# Nanobody variants against Stage V sporulation protein S

An arginine projecting from a helix marked the nanobody's site on Stage V sporulation protein S from Clostridia. The same helix carried glycines, alanines and a leucine, while another helical stretch supplied aliphatic and acidic side chains. All structures and binding outcomes described here were computed rather than measured.

Target sequence: MLLKVSSKTEPKKLAGAILGAMRENGGSVELQAIGAGAVNQAVKAVAVAHRIMDEDDGRKIKVIPGFADVELRDRQVTAVKFTVFAS

Starting nanobody (VHH, 124 residues): DVQLVESGGGLVQPGGSLRLSCAASGFTSSIAKMSWFRQAPGKEREFIGAIYVKQGITYYAVSEKGRFTISRDNSKNTLYLQMNSLRPEDTAVYYCAARLKSKSYSSSDSYDYWGQGTLVTVSS

The predicted pose of the binder on its target:
């Protein structure tokens, strides 16, 4: 499951979406962020989700960062991709 | 040592709205997560959504289409489910569930306490 992140994304709302998606996708979700502002919101959301999961049942959230080339309107840009999973 | 009591169920017309309540009592300070489930006749229990009590962060089943909203009043230890645009397919017994802090999980659907349910009937 892929969640697209923007610089306007609320970290707490995205954290809820991360937790919900991980419940249904075998404990993993991918985040896609284009630009520094979106990356900031993605990382904040992961931090919020991690604190919740750690406090709730002791599981840790882990992240594999990467890149993806995506088409935005009429050009190709590089996005940061985060593979987020719990263990 | 935690009791959950649902209320607010009843008969409603298609397209209508209902707000369900779940009052928690007893040793409520250790509750980490609360959730809503439903079970229609002849079907398995279905997850609707959950709220993490301390942070107030909600999440919903992927199949949820945004017609339902979970909220909680911390001062009253009461969980709410606002249901809008109701359809006959939403007819079910609705259950509240709670999970305690610091419990290790083998499943995200492991809950320590359950209410007895409240019936919602959506029919002309």
């Amino acid at each position: 499951m892929l969640l697209k992140v923007s610089s306007k994304t609320e970290p707490k709302k995205l954290a809820g979406a991360i937790l919900g998606a991980m419940r249904e996708n075998g404990g993993s979700v991918e985040l896609q962020a284009i630009g520094a502002g979106a990356v900031n919101q993605a990382v904040k959301a992961v931090a919020v989700a991690h604190r919740i999961m750690d406090e709730d049942d002791g599981r840790k959230i882990k992240v594999i960062p990467g890149f993806a080339d995506v088409e935005l309107r009429d050009r190709q840009v590089t996005a940061v991709k985060f593979t987020v999973f719990a263990s | 040592d935690v009791q959950l009591v649902e209320s607010g169920g009843g008969l409603v017309q298609p397209g209508g709205s209902l707000r369900l309540s779940c009052a928690a009592s007893g040793f409520t300070s250790s509750i980490a997560k609360m959730s809503w489930f439903r079970q229609a006749p002849g079907k398995e229990r279905e997850f609707i959504g959950a709220i993490y009590v301390k942070q107030g962060i909600t999440y919903y089943a992927v199949s949820e289409k945004g017609r339902f909203t979970i909220s909680r009043d911390n001062s009253k230890n009461t969980l709410y489910l606002q249901m809008n645009s109701l359809r006959p397919e939403d007819t079910a017994v609705y259950y509240c569930a709670a999970r305690l802090k610091s419990k290790s999980y083998s499943s995200s659907d492991s809950y320590d306490y359950w209410g007895q349910g409240t019936l919602v009937t959506v029919s002309s």

Numbering is sequential along each chain and follows no antibody scheme. In the starting model, that arginine, target R23, lay against binder F47 and Y59 and formed a salt bridge with binder D109. CDR2 residues Y52, Q55 and I57 gathered around target I52, and R99 of CDR3 paired with target D56. At each step, a script edited the best design so far, called the parent.

## Step 1: K103R

The K103R variant was predicted to bind about as well as the parent. Binder K103, in CDR3, only grazed target D56 and D57, and arginine grazed D57 alone. Exchanging one cation for another at the edge of the interface apparently mattered little, and the parent was retained.

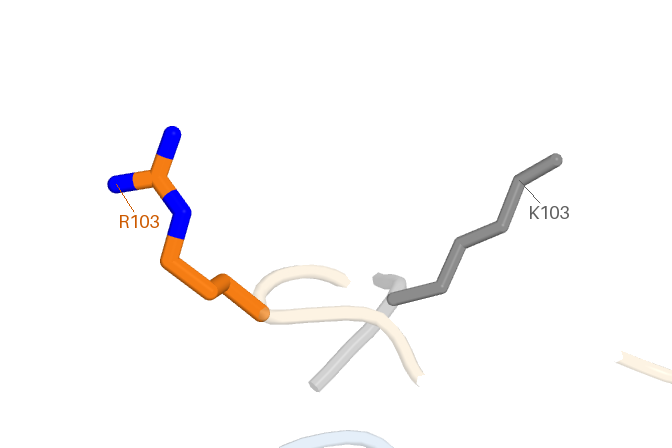
K103R, with the old side chain in gray and the new in orange; target residues, blue in close-ups, were too distant to draw here. Dashes in these pictures mark polar contacts in a single prediction; only those that persist from model to model count as bonds in the text.

## Step 2: Y59R

Compared with the parent, the binder carrying Y59R showed a large loss of predicted affinity. The CDR2 tyrosine had rested on target G16, G20 and R23, whereas the variant could not be placed reliably. Glycines leave a flat patch on a helix that suits an aromatic ring. Arginine probably sacrificed that fit while bringing positive charge near target R23. The edit was discarded.

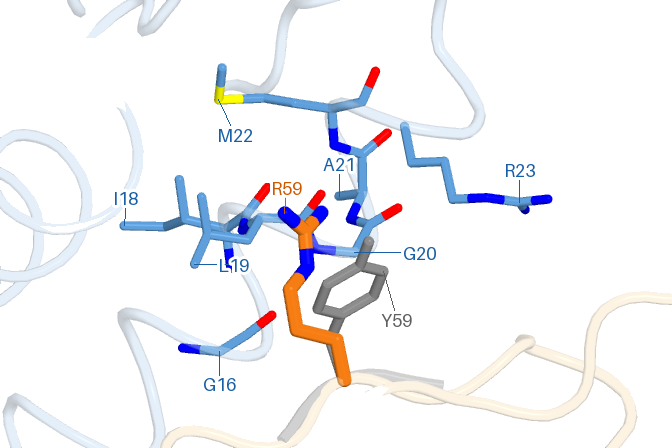
Y59R, laid onto the parent's pose, with target residues including G16, G20 and R23.

## Step 3: D109P

The computed affinity conferred by D109P trailed that of the parent. The CDR3 aspartate had formed a salt bridge with target R23, and no dependable binding arrangement emerged for the variant. Proline removes the charge and restricts the backbone, either of which could have been responsible. Aspartate was kept.

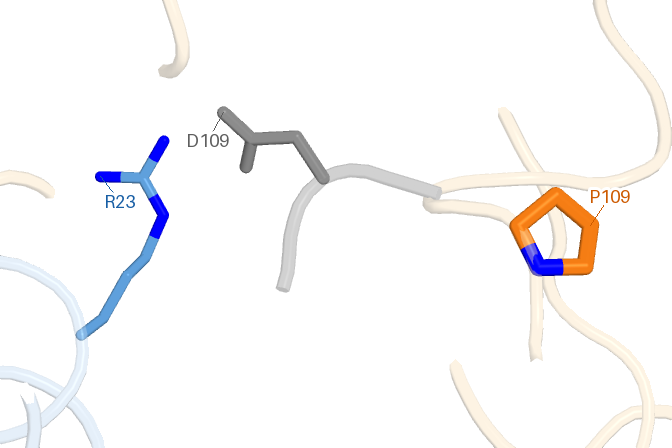
D109P, laid onto the parent's pose, with target R23.

## Step 4: Q55L

With Q55L, the binder's modelled hold on the target was essentially unchanged. The CDR2 glutamine had leaned on target I52 and hydrogen-bonded to target E55; leucine kept only the I52 contact. The hydrogen bond may have been worth little, or added hydrophobicity may have offset its loss. The edit was not carried forward.

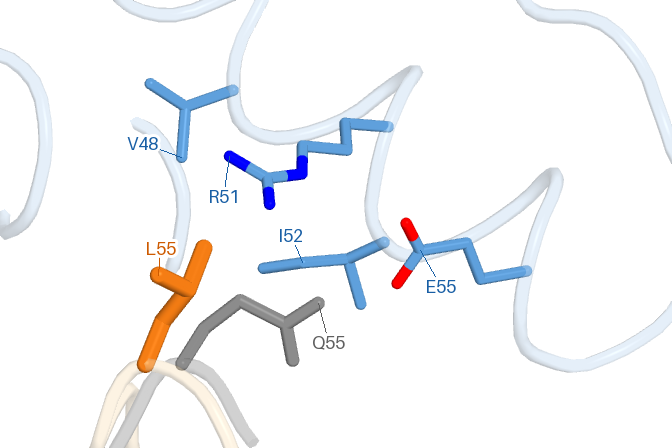
Q55L with target V48, R51, I52 and E55.

## Step 5: Y52F

The complex bearing Y52F was predicted to be tighter than that of the parent. Both rings at this CDR2 position met target L19, I52 and D56. Elsewhere, binder R99 settled against target D56, while binder K54 and Q55 lost their polar links to target E55. A hydroxyl is costly to bury without a good partner, so its removal may have suited this partly aliphatic surface. The variant became the parent.

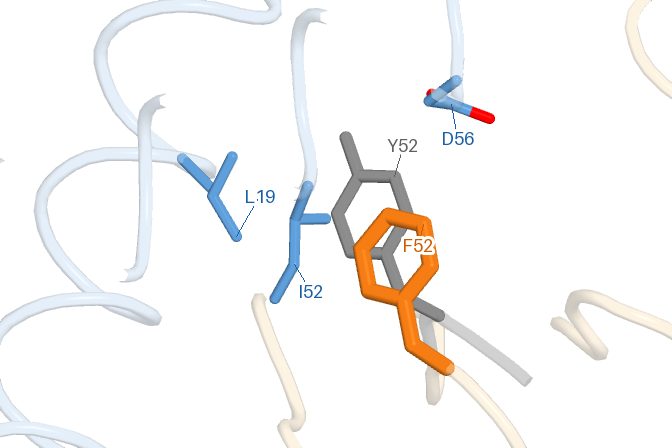
Y52F with target L19, I52 and D56.

## Step 6: I57Q

The I57Q variant and the parent were expected to bind about equally. Isoleucine at this CDR2 position had touched target K12 and I52; glutamine kept the latter contact and hydrogen-bonded to the K12 backbone. The binder's links to target E55 returned, but its R99 lost some contact with target D56. These changes may have cancelled out, and isoleucine stayed.

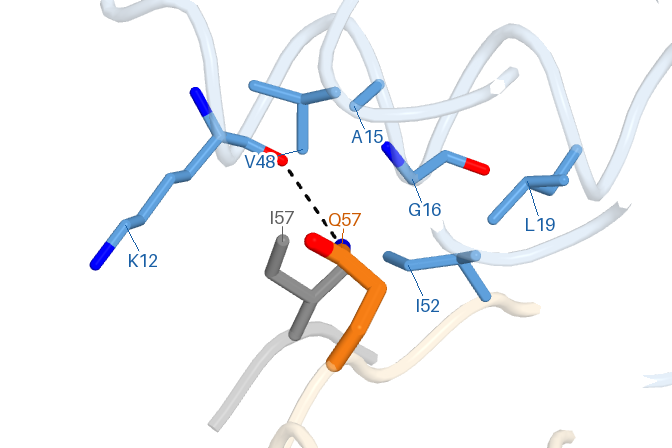
I57Q with target residues including K12, L19 and I52.

## Step 7: R99H

Relative to the parent, the binder carrying R99H lost a great deal of predicted affinity. The CDR3 arginine had engaged target D56 through a salt bridge, packing and a hydrogen bond to its backbone. Histidine, shorter and mostly neutral, found no lasting partner. The binder shifted, and its K33 lost a salt bridge to target D56 and approached the like charge of target R23. Both the reach and the charge of arginine probably mattered, and it was retained.

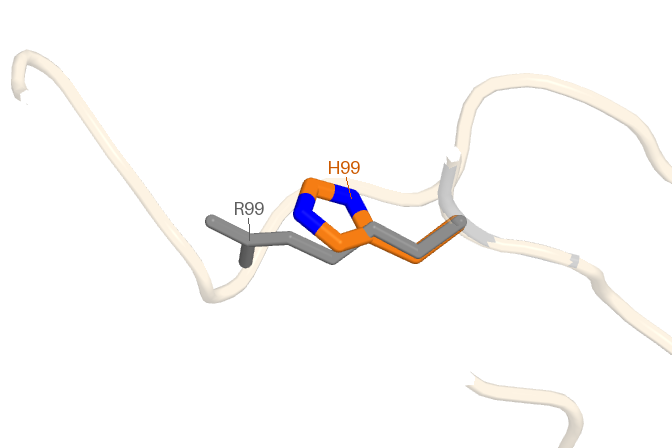
R99H, with the parent laid onto the new pose and no target residue near enough to draw.

## Step 8: I57D/R99Y

The modelled affinity conferred by I57D/R99Y fell far below that of the parent. The binder adopted a different pose, in which its residue 57 met target G16 instead of K12 and I52, and its new tyrosine made no persistent contact. Losing the arginine's grip on target D56 could have sufficed, given step 7, although an aspartate beside nonpolar surface may have added a cost. Neither edit was kept.

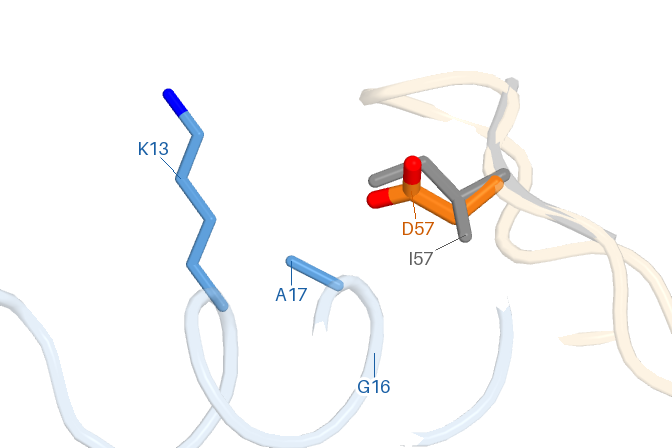
I57D, with the parent laid onto the new pose, beside target K13, G16 and A17.

## Step 9: F52L

With F52L, the predicted hold on the target loosened. Binder F52 had spanned target L19, I52 and D56, whereas leucine reached only I52. Hydrophobicity alone thus seemed insufficient, perhaps because a short, branched side chain could not fill the space occupied by the ring. Phenylalanine remained.

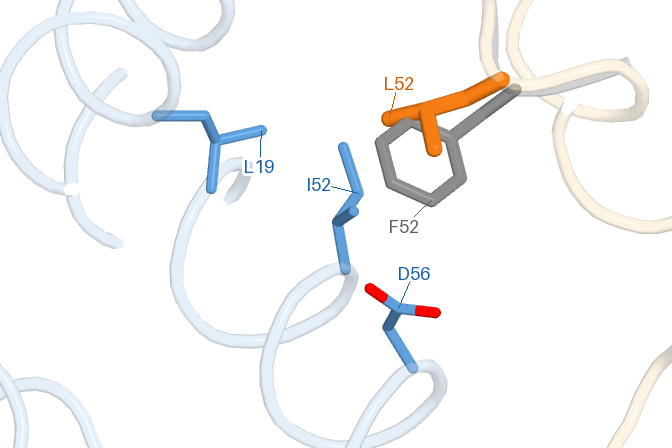
F52L with target L19, I52 and D56.

## Step 10: K33H/F52K

The complex bearing K33H/F52K was computed to be far looser than that of the parent. Binder K33, in CDR1, had paired with target D56, and binder F52 had covered target L19, I52 and D56. The variant had no trustworthy pose. A lost salt bridge and a charge placed against aliphatic side chains were both plausible causes, but could not be separated. Both edits were dropped.

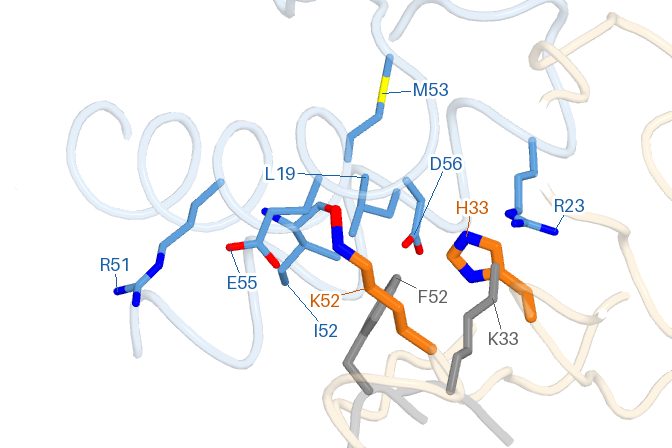
K33H/F52K with target residues including L19, R23, I52 and D56.

## Step 11: I57S/Y105N

The I57S/Y105N variant was predicted to bind much more weakly than the parent. Binder I57 had lain against target K12 and I52, while Y105 of CDR3 only brushed target D57. Both replacements were smaller and more polar, which may have removed useful nonpolar surface. The variant's placement was too uncertain to assign a cause, and the parent stood.

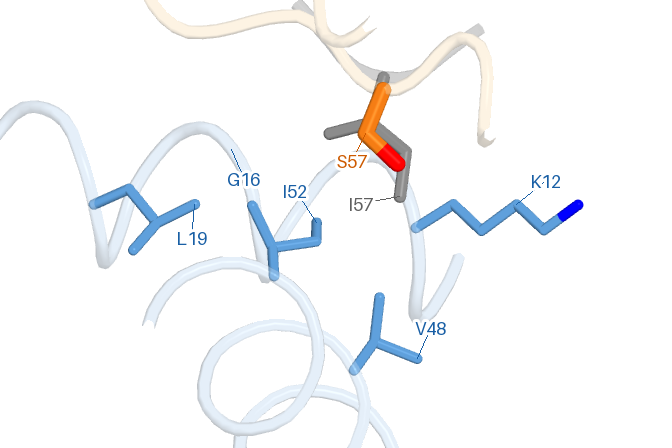
I57S with target K12, G16, L19, V48 and I52.

## Step 12: S104G

Against the parent, the binder carrying S104G showed no appreciable change in computed affinity. Neither serine nor glycine at this CDR3 position made sustained contact with the target. Any extra loop flexibility appeared to be tolerated without benefit, and serine was kept.

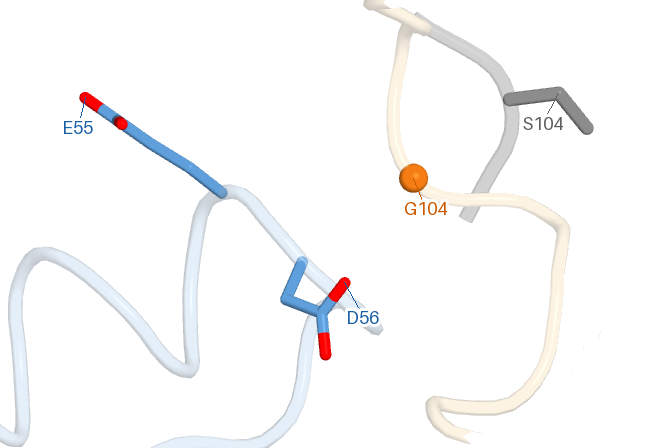
S104G with target E55 and D56.

## Step 13: F52M

The expected affinity conferred by F52M roughly equalled that of the parent. Methionine retained contact with target I52 and D56 but not L19, and binder Q55 regained its hydrogen bond to target E55. Leucine had also lost L19, so that loss alone did not explain step 9. The longer, flexible methionine may have mimicked the ring more closely. The parent was unchanged.

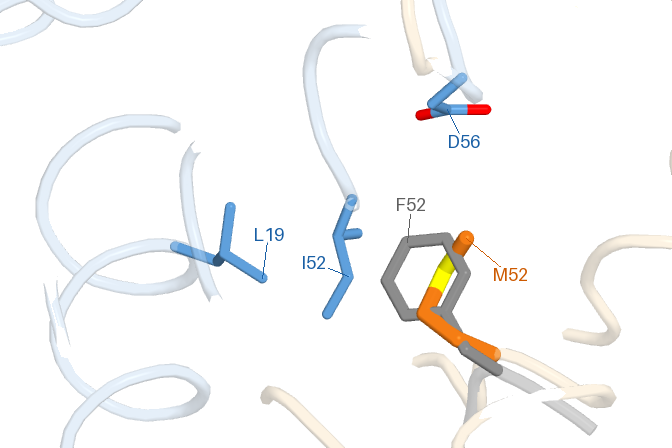
F52M with target L19, I52 and D56.

## Step 14: F52H/Q55K

With F52H/Q55K, the binder's modelled hold weakened. Histidine still met target I52 and hydrogen-bonded to target D56, but no longer covered L19. The new lysine lay against target I52 and R51, close to the latter's positive charge. Either added polarity at binder position 52 or repulsion at position 55 could have accounted for the result, and neither edit was adopted.

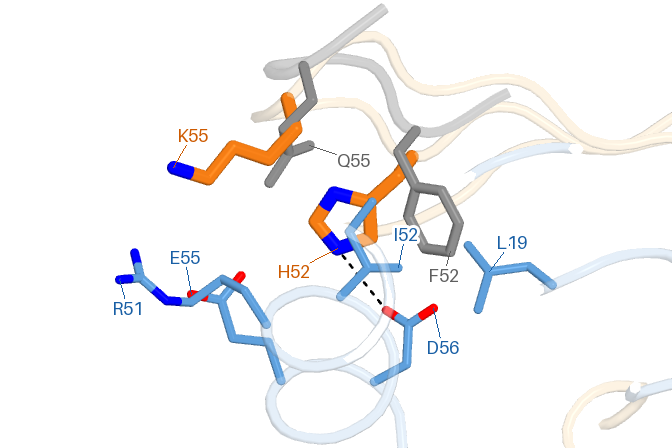
F52H/Q55K with target L19, R51, I52, E55 and D56.

## Step 15: K33E/I57F

The complex bearing K33E/I57F was predicted to be tighter than that of the parent. The charge reversal in CDR1 switched the salt bridge of binder residue 33 from target D56 to R23. In CDR2, where isoleucine had touched target K12 and I52, phenylalanine spread over A15, G16, L19, V48 and I52, bridging both helical stretches.

The pose also shifted. Binder Y59 gained a hydrogen bond to target R23 and framework V62 met target M1 and A21, while binder R99 gave up part of its contact with target D56. Better charge pairing and broader nonpolar burial were both plausible contributors, which this step alone could not distinguish. Both edits were carried forward.

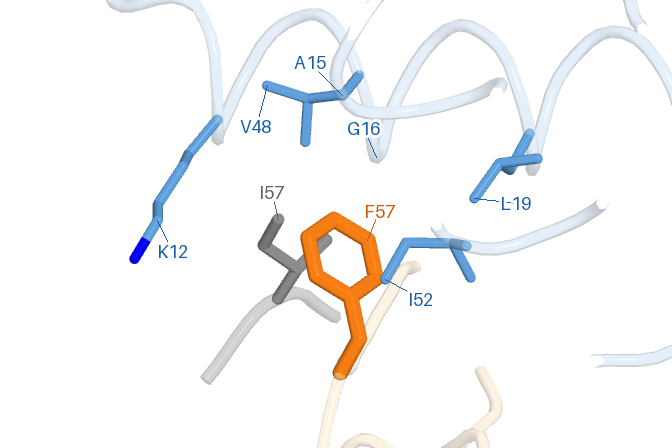
I57F with target residues including A15, G16, L19, V48 and I52.

## Step 16: S107Q

The S107Q variant was computed to bind much like the parent. The CDR3 serine had made a backbone hydrogen bond with target R23, whereas glutamine merely skimmed target R23 and G26. The contacts did not explain why losing that bond cost so little. The edit was set aside.

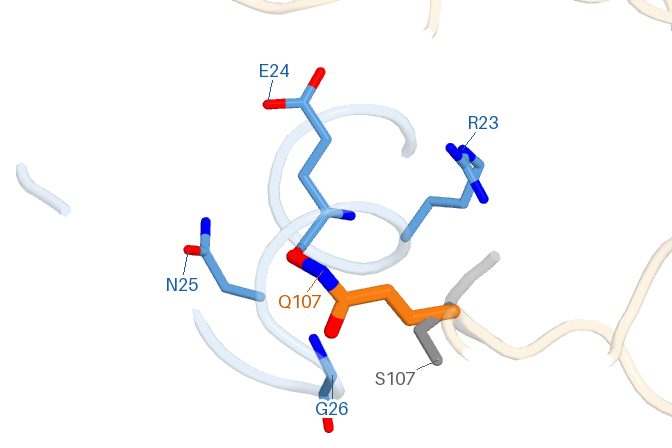
S107Q with target R23, E24, N25 and G26.

## Step 17: F57I

Compared with the parent, the binder carrying the reversion F57I showed a steep loss of predicted affinity. Of the patch covered by the ring, isoleucine reached only target I52. Binder F47, F52 and Y59 also lost packing against target R23, D56 and L19, respectively. Because binder E33 remained, this step isolated a large contribution from F57 in that background, probably through filling the space between the helices. The separate value of K33E stayed unresolved, and F57 was retained.

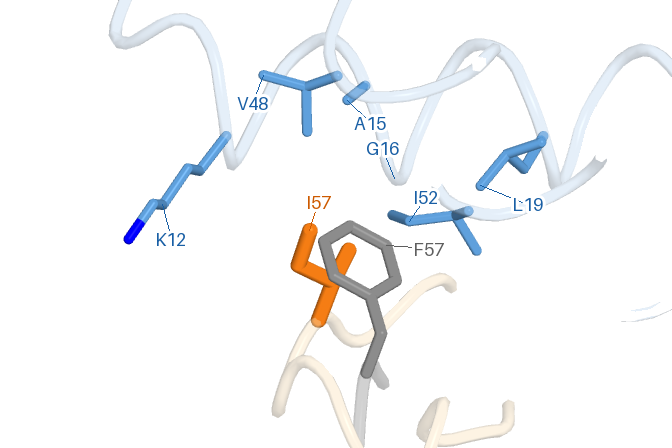
F57I with target residues including A15, G16, L19, V48 and I52.

## Step 18: Y105W

The predicted affinity conferred by Y105W exceeded that of the parent. Once peripheral, this CDR3 tyrosine now lay on target L19, R23 and M53 and hydrogen-bonded to the L19 backbone. Tryptophan gave up L19, covered target M22, R23 and M53, and preserved the backbone hydrogen bonds to target D57 and R59. The larger ring may have fitted the methionines well enough to outweigh the lost bond. The edit was kept.

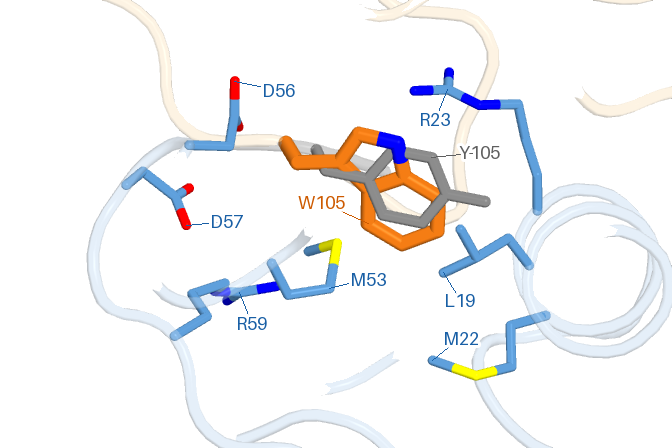
Y105W with target residues including L19, M22, R23 and M53.

## K33E/Y52F/I57F/Y105W

The variant from step 18 was the best overall. It was predicted to bind far better than the starting nanobody, and its interface was modelled with confidence.

Final sequence: DVQLVESGGGLVQPGGSLRLSCAASGFTSSIAEMSWFRQAPGKEREFIGAIFVKQGFTYYAVSEKGRFTISRDNSKNTLYLQMNSLRPEDTAVYYCAARLKSKSWSSSDSYDYWGQGTLVTVSS

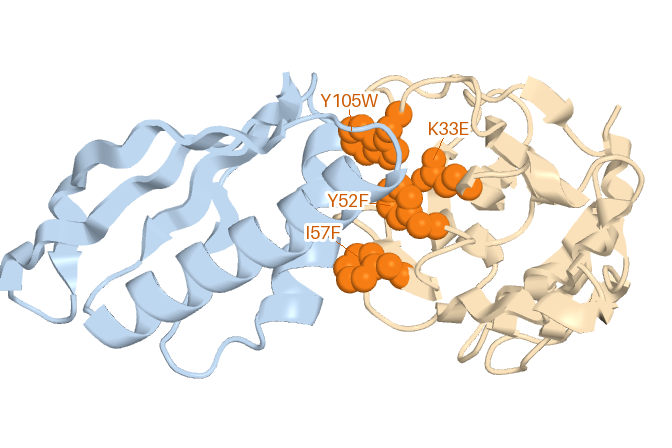
The whole final complex, with the target in pale blue, the binder in pale orange and the K33E/Y52F/I57F/Y105W side chains as orange spheres.

The predictions favored broad aromatic side chains over the target's helices. These were phenylalanine at binder position 57 against target A15, G16, L19 and I52; tyrosine at 59 over target G16 and G20; and tryptophan at 105 against target M22, R23 and M53. Binder position 52 did best with a nonpolar side chain of sufficient reach, either phenylalanine or methionine.

They also favored complementary charge beside that core, especially a binder arginine at 99 paired with target D56. In the best design, target R23 was surrounded by binder E33, F47, Y59, W105, S106 and Y111, combining a salt bridge, hydrogen bonds and aromatic packing. Binder positions 55, 103, 104 and 107 tolerated the single edits tried.

The predictions argued against replacing binder R99, shrinking F57 to isoleucine or F52 to leucine, and introducing arginine at 59 or proline at 109. Paired edits suggested, less firmly, avoiding polar residues at binder position 52, small polar residues at 57, and a positive charge beside target R51.